Interviewer: The target is a CZB domain-containing protein from Chitinibacteraceae.

Target sequence: MEKLVAANQLNTFVEVSKIDHIAFKFKVYESVAGGAAMPNINDPHQCRFGRWYYEGEGKAQAGNHPVYRELEAPHNEIHQMGSQAFSAWQAGQKSQVIEALNRMENTSLKMIHILDKLID

Starting nanobody, numbered sequentially along the chain: EVQLVESGGGLVQPGGSLRLSCAASGYTSSITYTGWYRQAPGKGREFVAAIIRDGSTYYADSVKGRFTISRDNSKNTVYLQMNSLRAEDTAVYYCAALVILNDLYKYWGQGTQVTVSS

The predicted pose of the binder on its target:
């Protein structure tokens, strides 16, 4: 019972993390494509995944998994690239927007793969 | 260069359905974002739905559960399936694409009218 409940909670959190990640990418693209003002992009430590990883149940739920520590770098990079894309767009620096968006997408794929391994 | 052509708009009764198409031609393999927007008379243009390169989809809260965006890469076409239509969905619907090649380009279609009226 307790082990099954813990596994379901981690699976649910992984799916929520993917949804939040997709929503973050959407906000970046909407700022560039639609011209909408970008809301303040969350500090990677303050978003739902960041709080789980740094301050919450992440270590207890998944800390023994070999890929757990691999989550930090791509998560932080996604936030950084989204912020850089927005800042470059505001400054009219199109080549920097392209670089940031491409890195964000590549790192997003890595993050999704690592998250899937946590629950495999 | 990318060209976008919307189609599928029309007059429909409340509760009805329409499917909009956004057909792309040109350097379509470089499209990283396709979004649907709408503009009602006297209002600003608002986001409706989008699909990005990895297949992820996004919806405005006002259309979640009623609209579905999808993509057919073999036809270079993005669809917006609109179900349970309401009078407040009446607007000109535009598709937009973000293309990344050696530079960043934004393209808009001409728009297609959707009218929901009894």
């Amino acid at each position: 019972m307790e082990k099954l409940v813990a596994a379901n909670q981690l699976n649910t959190f992984v799916e929520v993390s993917k949804i939040d990640h997709i929503a973050f990418k959407f906000k970046v693209y909407e700022s560039v494509a639609g011209g909408a003002a970008m809301p303040n992009i969350n500090d990677p430590h303050q978003c739902r995944f960041g709080r789980w990883y740094y301050e919450g149940e992440g270590k207890a739920q998944a800390g023994n998994h070999p890929v757990y520590r691999e989550l930090e770098a791509p998560h932080n990079e996604i936030h950084q690239m989204g912020s850089q894309a927005f800042s470059a767009w505001q400054a009219g620096q199109k080549s920097q927007v392209i670089e940031a968006l491409n890195r964000m997408e590549n790192t997003s794929l890595k993050m999704i793969h690592i998250l899937d391994k946590l629950i495999d | 260069e990318v060209q976008l052509v919307e189609s599928g708009g029309g007059l429909v009764q409340p509760g009805g359905s329409l499917r909009l198409s956004c057909a792309a031609s040109g350097y379509t393999s470089s499209i990283t974002y396709t979004g649907w927007y709408r503009q009602a008379p006297g209002k600003g243009r608002e986001f409706v739905a989008a699909i990005i390169r990895d297949g992820s989809t996004y919806y405005a809260d006002s259309v979640k559960g009623r609209f579905t965006i999808s993509r057919d890469n073999s036809k270079n076409t993005v669809y917006l399936q609109m179900n349970s239509l309401r009078a407040e969905d009446t607007a000109v619907y535009y598709c937009a694409a973000l293309v990344i090649l050696n530079d960043l380009y934004k393209y808009w279609g001409q728009g297609t009218q959707v009218t929901v009226s009894s």

Designer: All structures and binding outcomes here are computed predictions, with no measurements behind them.

Interviewer: Is it true that asparagine in place of the binder's Tyr58, with lysine in place of Tyr105, would leave binding unaffected?

Designer: No, predicted binding rises, and this becomes the template. In CDR2, Asn58 keeps tyrosine's contact with target Phe26 but gives up Ala23. Neither residue at CDR3 position 105 touches the target steadily. Nearby, binder Asp103 gains a salt bridge to target Lys94, which may help, though neither change can take the credit alone.

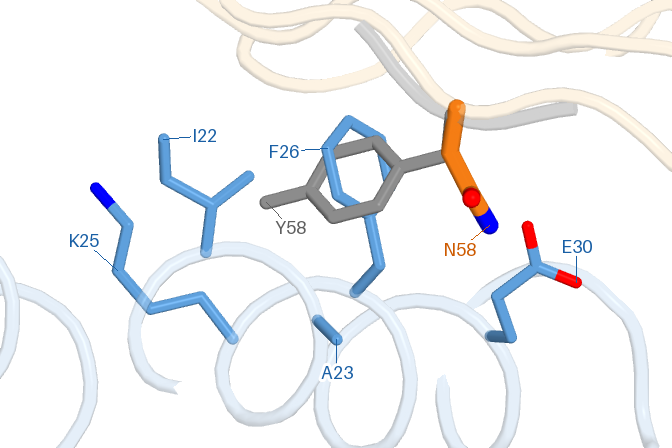
Asparagine in place of Tyr58 near target Ala23 and Phe26, with the old side chain gray, the new one orange and target residues blue. The close-ups each come from a single predicted structure, whose polar contacts are dashed; the discussion ignores those that don't recur across predictions.

Interviewer: Would a design with alanine in place of the binder's Leu98 beat the template?

Designer: Probably not; it is predicted to fall short. This CDR3 leucine rests against target Tyr29, Val32 and Ala33. With alanine, no reliable binding arrangement emerges, perhaps because a methyl group cannot cover that nonpolar patch.

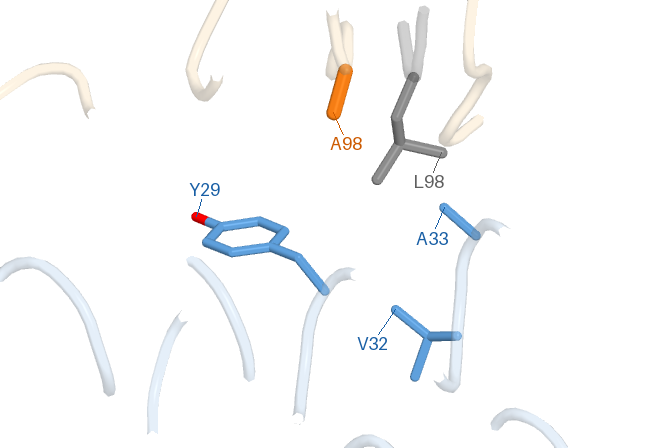
Alanine in place of Leu98 beside target Tyr29, Val32 and Ala33.

Interviewer: Does leucine in place of the binder's Ile100 give better affinity?

Designer: No, predicted affinity is poorer. The CDR3 isoleucine touches target Ile98, and leucine reaches Leu101 as well. But binder Tyr33 loses target Phe26 and binder Leu104 loses target Val32, so the altered branching may disturb packing elsewhere.

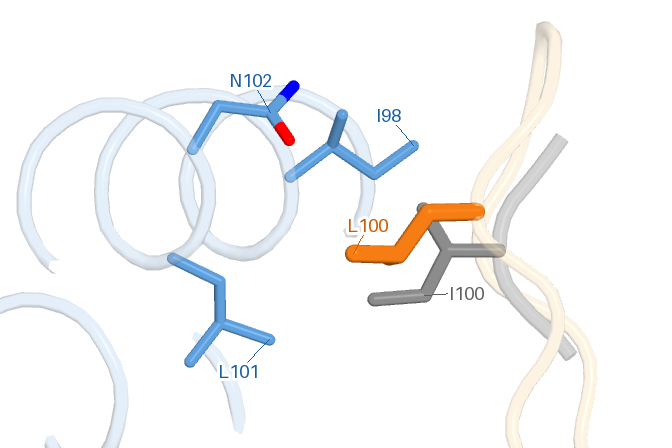
Leucine in place of Ile100 near target Ile98 and Leu101.

Interviewer: Does that same leucine, together with isoleucine in place of Leu104, do anything to binding?

Designer: Not really, it is predicted to be neutral, so the template stays. Binder Leu100 again reaches target Ile98 and Leu101. Ile104 keeps target Trp89, Lys94 and Val97, but loses Val32, Ile98 and a backbone hydrogen bond to Lys94. Binder Thr32 gains a hydrogen bond to target Tyr29, which may help explain how the second change offsets the first.

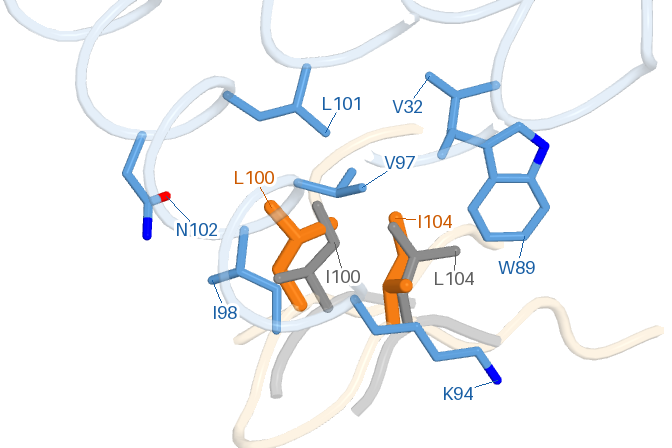
Isoleucine in place of Leu104 and leucine in place of Ile100, near target Trp89, Lys94, Val97, Ile98 and Leu101.

Interviewer: Would glycine in place of the binder's Asp103 leave binding unaffected?

Designer: No, predicted binding drops. The aspartate pairs with target Lys94, and the glycine design has no dependable placement. Glycine removes the charge and may also loosen CDR3; either could contribute.

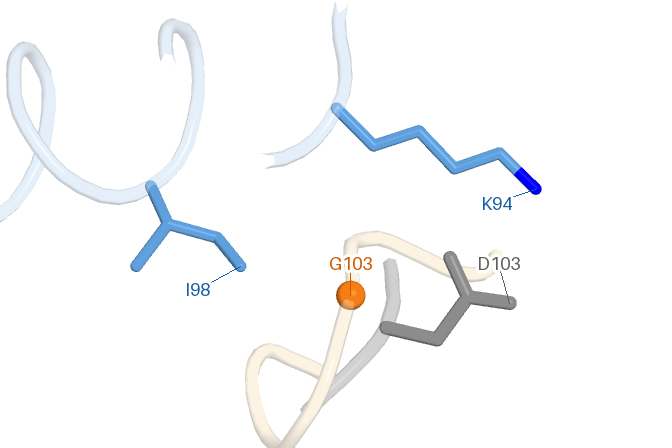
Glycine in place of Asp103 near target Lys94 and Ile98.

Interviewer: Suppose that glycine comes with threonine in place of Leu104. Would it beat the template?

Designer: Probably not; it is predicted to fall far short, again without a convincing complex. Besides the salt bridge, it gives up a leucine touching target Val32, Trp89, Lys94, Val97 and Ile98. The loss exceeds that of glycine alone, plausibly because threonine offers less nonpolar surface and no charge for Lys94.

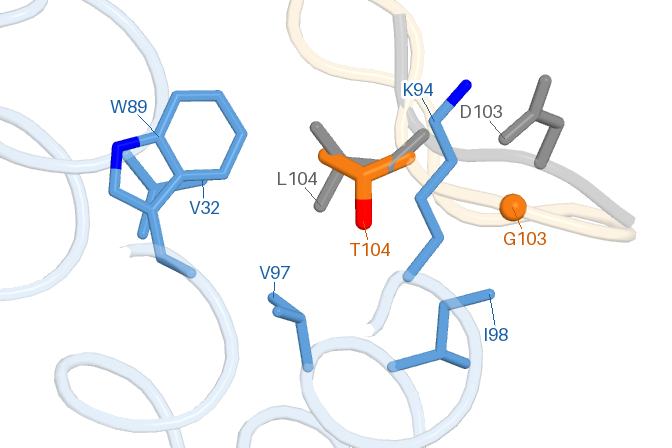
Threonine in place of Leu104 and glycine in place of Asp103, near target Trp89, Lys94, Val97 and Ile98.

Interviewer: Does methionine in place of the binder's Thr32 improve affinity?

Designer: Yes, predicted affinity is better, and this is the new template. The CDR1 threonine only grazes target Tyr29, while the longer, flexible methionine lies against both Tyr29 and Leu101. Binder Ile52 also picks up target Lys25, and binder Arg53 meets target Glu105. The added packing seems to outweigh several lost CDR3 contacts, including Asp103's salt bridge, so that bridge appears dispensable here.

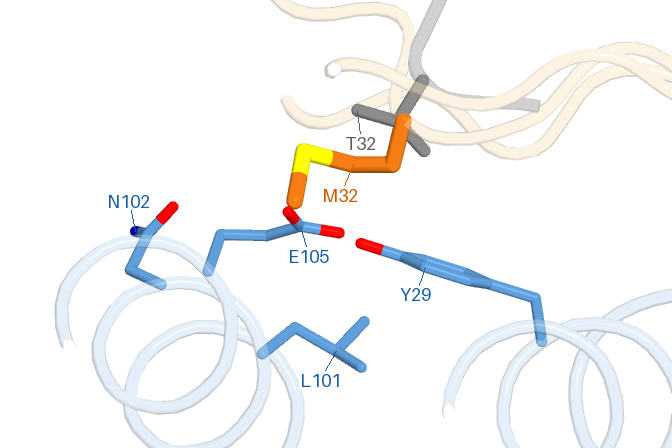
Methionine in place of Thr32 beside target Tyr29 and Leu101.

Interviewer: Does alanine in place of the binder's Asp54 do anything to binding?

Designer: Yes, it greatly weakens predicted binding. This CDR2 aspartate forms a salt bridge with target Lys25 while sitting near the like-charged Glu105. Alanine leaves the binder without a clear position, suggesting that the attraction matters more than the repulsion.

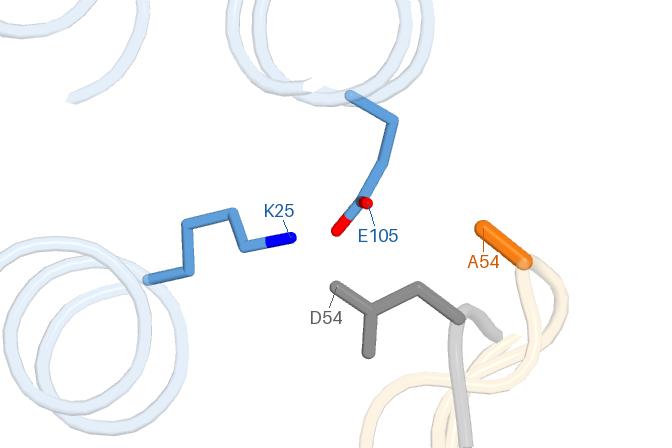
Alanine in place of Asp54 near target Lys25 and Glu105.

Interviewer: Is it true that isoleucine in place of the binder's Tyr33 would make no difference?

Designer: No, predicted binding drops sharply. The CDR1 tyrosine lies across target Tyr29, Glu30 and Ala33, and the isoleucine design cannot be placed with confidence. A branched hydrocarbon probably cannot stand in for the broad, flat ring.

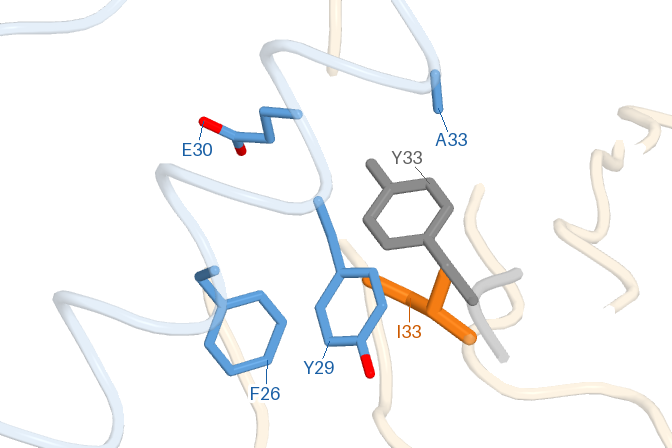
Isoleucine in place of Tyr33 near target Tyr29, Glu30 and Ala33.

Interviewer: Would asparagine in place of Ile100, glutamate in place of Leu104 and tyrosine in place of Lys105 together beat the template?

Designer: Most likely, yes; predicted binding improves and all three carry forward. Binder Asn100 keeps the contact with target Ile98 and adds a hydrogen bond to Asn102. Binder Glu104 trades packing on target Trp89, Val97 and Ile98 for a salt bridge with Lys94. Binder Tyr105 covers target Lys94, Val97 and Ile98, where lysine had no stable contact. The ring seems to take over leucine's nonpolar role, though the three contributions cannot be separated.

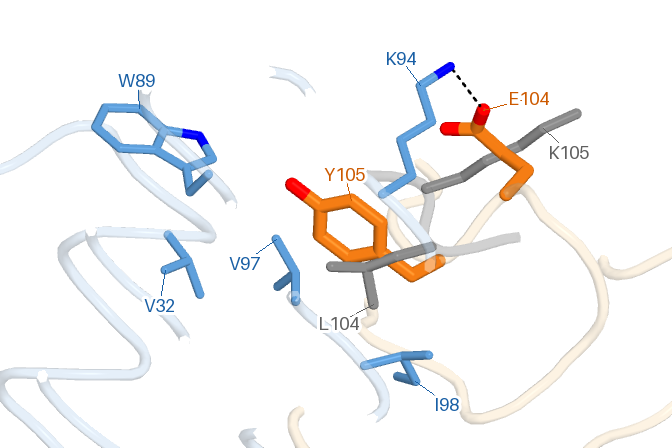
Glutamate in place of Leu104 and tyrosine in place of Lys105, near target Lys94, Val97 and Ile98.

Interviewer: Does tyrosine in place of the binder's Ile52, with aspartate in place of Ser56, give better affinity?

Designer: No, predicted affinity is far poorer, with no trustworthy arrangement. Both CDR2 residues touch target Phe26, and Ile52 also meets target Tyr29. Tyrosine may crowd those rings, or aspartate may put a charge against a nonpolar surface.

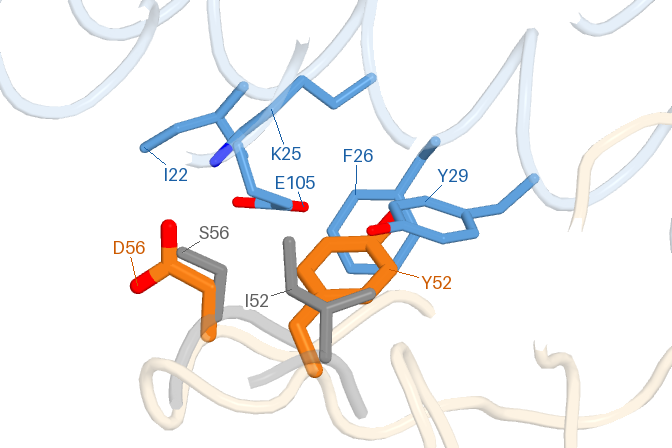
Tyrosine in place of Ile52 and aspartate in place of Ser56, laid onto the earlier design's pose near target Phe26 and Tyr29.

Interviewer: Does tyrosine in place of the binder's Leu98, with aspartate in place of Glu104, do anything?

Designer: Yes, predicted binding weakens greatly. Tyr98 keeps leucine's contacts with target Tyr29 and Ala33, hydrogen-bonds to their backbones and adds Val32. Asp104 still pairs with target Lys94. However, binder Tyr33 loses target Ala33, framework Tyr37 loses target Gly34, and binder Lys106 loses its hydrogen bond to target Val32's backbone. The larger ring may displace its neighbours, but the shorter acid could share the blame.

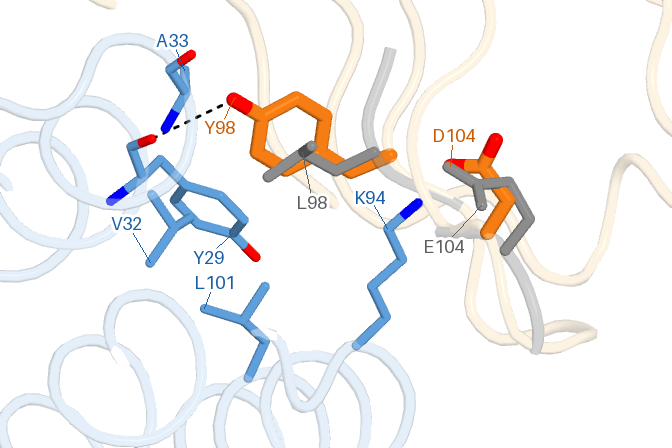
Tyrosine in place of Leu98 and aspartate in place of Glu104, near target Tyr29, Val32, Ala33 and Lys94.

Interviewer: Would serine in place of the binder's Tyr33 leave binding as it is?

Designer: No, predicted binding falls steeply. Tyrosine now covers target Tyr29 and Ala33, and serine yields no reliable complex. Since neither a small hydroxyl side chain nor isoleucine substitutes, the ring is probably what counts.

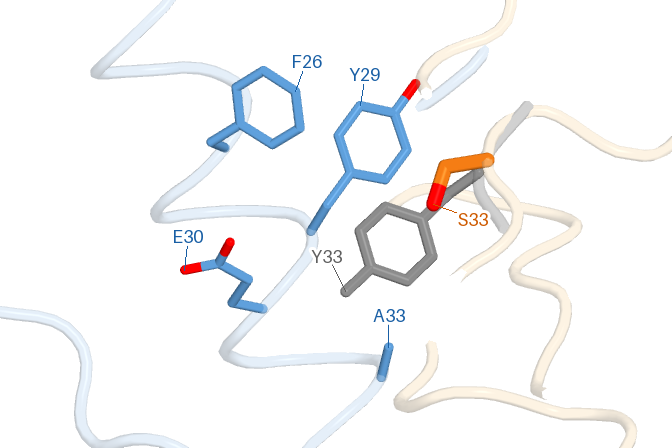
Serine in place of Tyr33, laid onto the earlier design's pose near target Tyr29 and Ala33.

Interviewer: Would that serine plus phenylalanine in place of the binder's Tyr105 beat the template?

Designer: Probably not; it is predicted to fall far short. The placement is again uncertain, so I cannot say whether phenylalanine keeps tyrosine's hold on target Lys94, Val97 and Ile98. Serine alone is enough to cause a large loss.

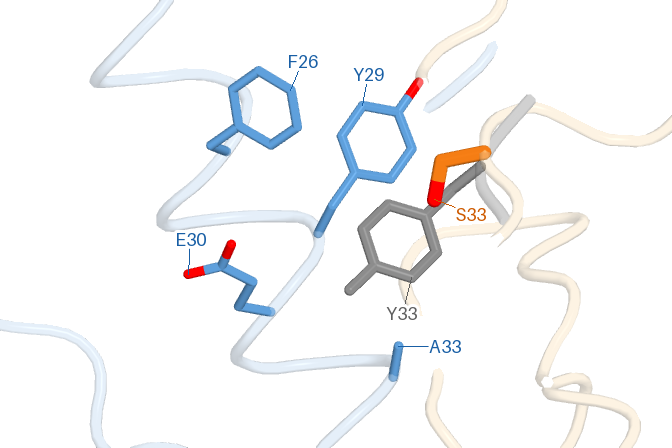
Serine in place of Tyr33, laid onto the earlier design's pose near target Phe26, Tyr29, Glu30 and Ala33.

Interviewer: Do tyrosine in place of Arg53, methionine in place of Asn100 and glutamate in place of Asp103 improve the binder's affinity?

Designer: No, predicted affinity is much poorer. Tyr53 keeps arginine's contact with target Glu105 and hydrogen-bonds to it and Lys25, but binder Asp54 loses its salt bridge to Lys25. Met100 touches target Leu101 and Asn102, giving up Ile98 and the hydrogen bond, while binder Met32 loses Leu101. Glu103, like aspartate, only brushes the target. The new side chains may compete with established ones for the same partners, though no change is isolated.

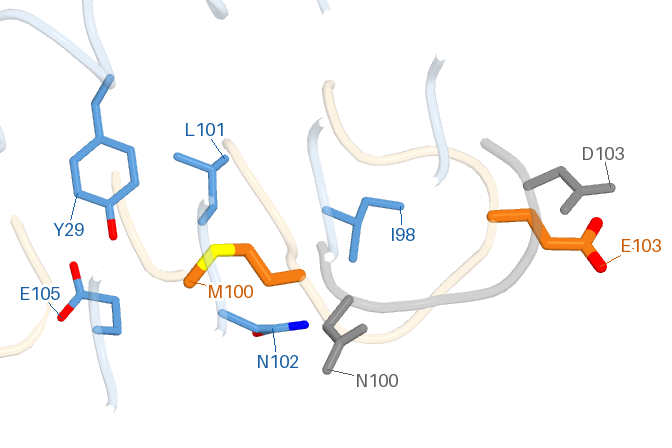
Methionine in place of Asn100 and glutamate in place of Asp103, near target Ile98, Leu101 and Asn102.

Interviewer: Does phenylalanine in place of the binder's Tyr105 do anything by itself?

Designer: Not really, it is neutral in the prediction, and the template keeps tyrosine. Phenylalanine retains target Lys94, Val97 and Ile98 and adds Val32, so the hydroxyl appears unnecessary.

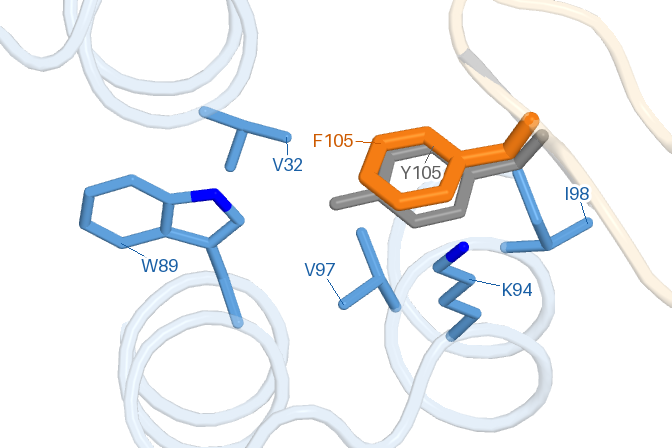
Phenylalanine in place of Tyr105 near target Val32, Lys94, Val97 and Ile98.

Interviewer: Is it true that tryptophan in place of the binder's Ser56 would leave binding unaffected?

Designer: No, predicted binding drops a long way. Tryptophan keeps serine's contact with target Phe26 and adds Ile22, but binder Tyr33 loses target Ala33 and binder Asn100 loses target Ile98. Its bulk may shift the whole binder.

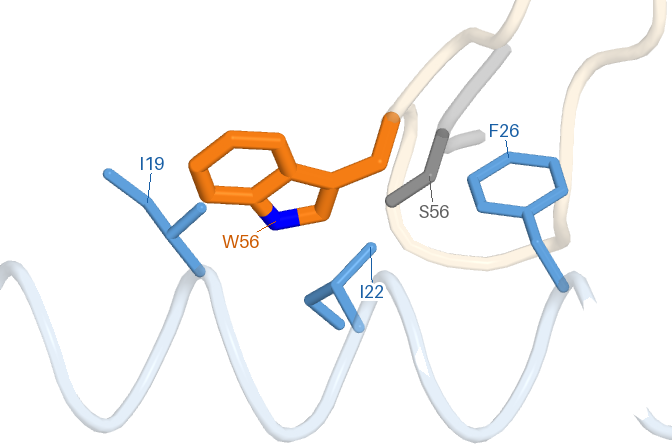
Tryptophan in place of Ser56 near target Ile22 and Phe26.

Interviewer: Which design is best overall?

Designer: The standing template, with Met32, Asn58, Asn100 and Glu104, and position 105 back at its original tyrosine. It is predicted to bind far better than the start, with moderate confidence in the interface.

Final sequence: EVQLVESGGGLVQPGGSLRLSCAASGYTSSIMYTGWYRQAPGKGREFVAAIIRDGSTNYADSVKGRFTISRDNSKNTVYLQMNSLRAEDTAVYYCAALVNLNDEYKYWGQGTQVTVSS

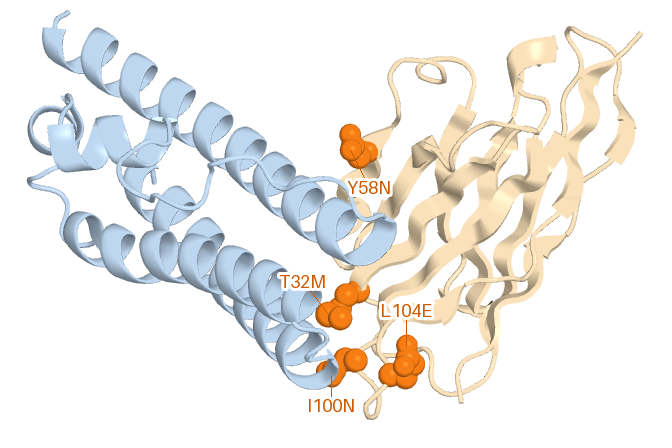
The whole final complex, with the target pale blue, the binder pale orange and side chains that differ from the start as orange spheres.

Interviewer: What does this target want from a binder?

Designer: The predictions favor close nonpolar coverage of its helices, supported by charge pairs. Target Tyr29 and Ala33 suit the binder's aromatic Tyr33 and medium-sized Leu98, with Met32 reaching target Leu101. Target Phe26 is met by binder Ile52 and the compact Ser56 and Asn58. Target Val97 and Ile98 accept tyrosine or phenylalanine at binder position 105. Among polar partners, the predictions favor binder Asp54 opposite target Lys25 and, as part of a combined change, Glu104 opposite target Lys94 and Asn100 beside target Asn102.

They argue against removing the binder's ring at 33, the acid at 54 or the leucine at 98, and against glycine at 103 or tryptophan at 56. Tyrosine at 52 or 98 is also suspect, though each appears only alongside another change. Extra contacts from one side chain are a poor guide when others lose their hold.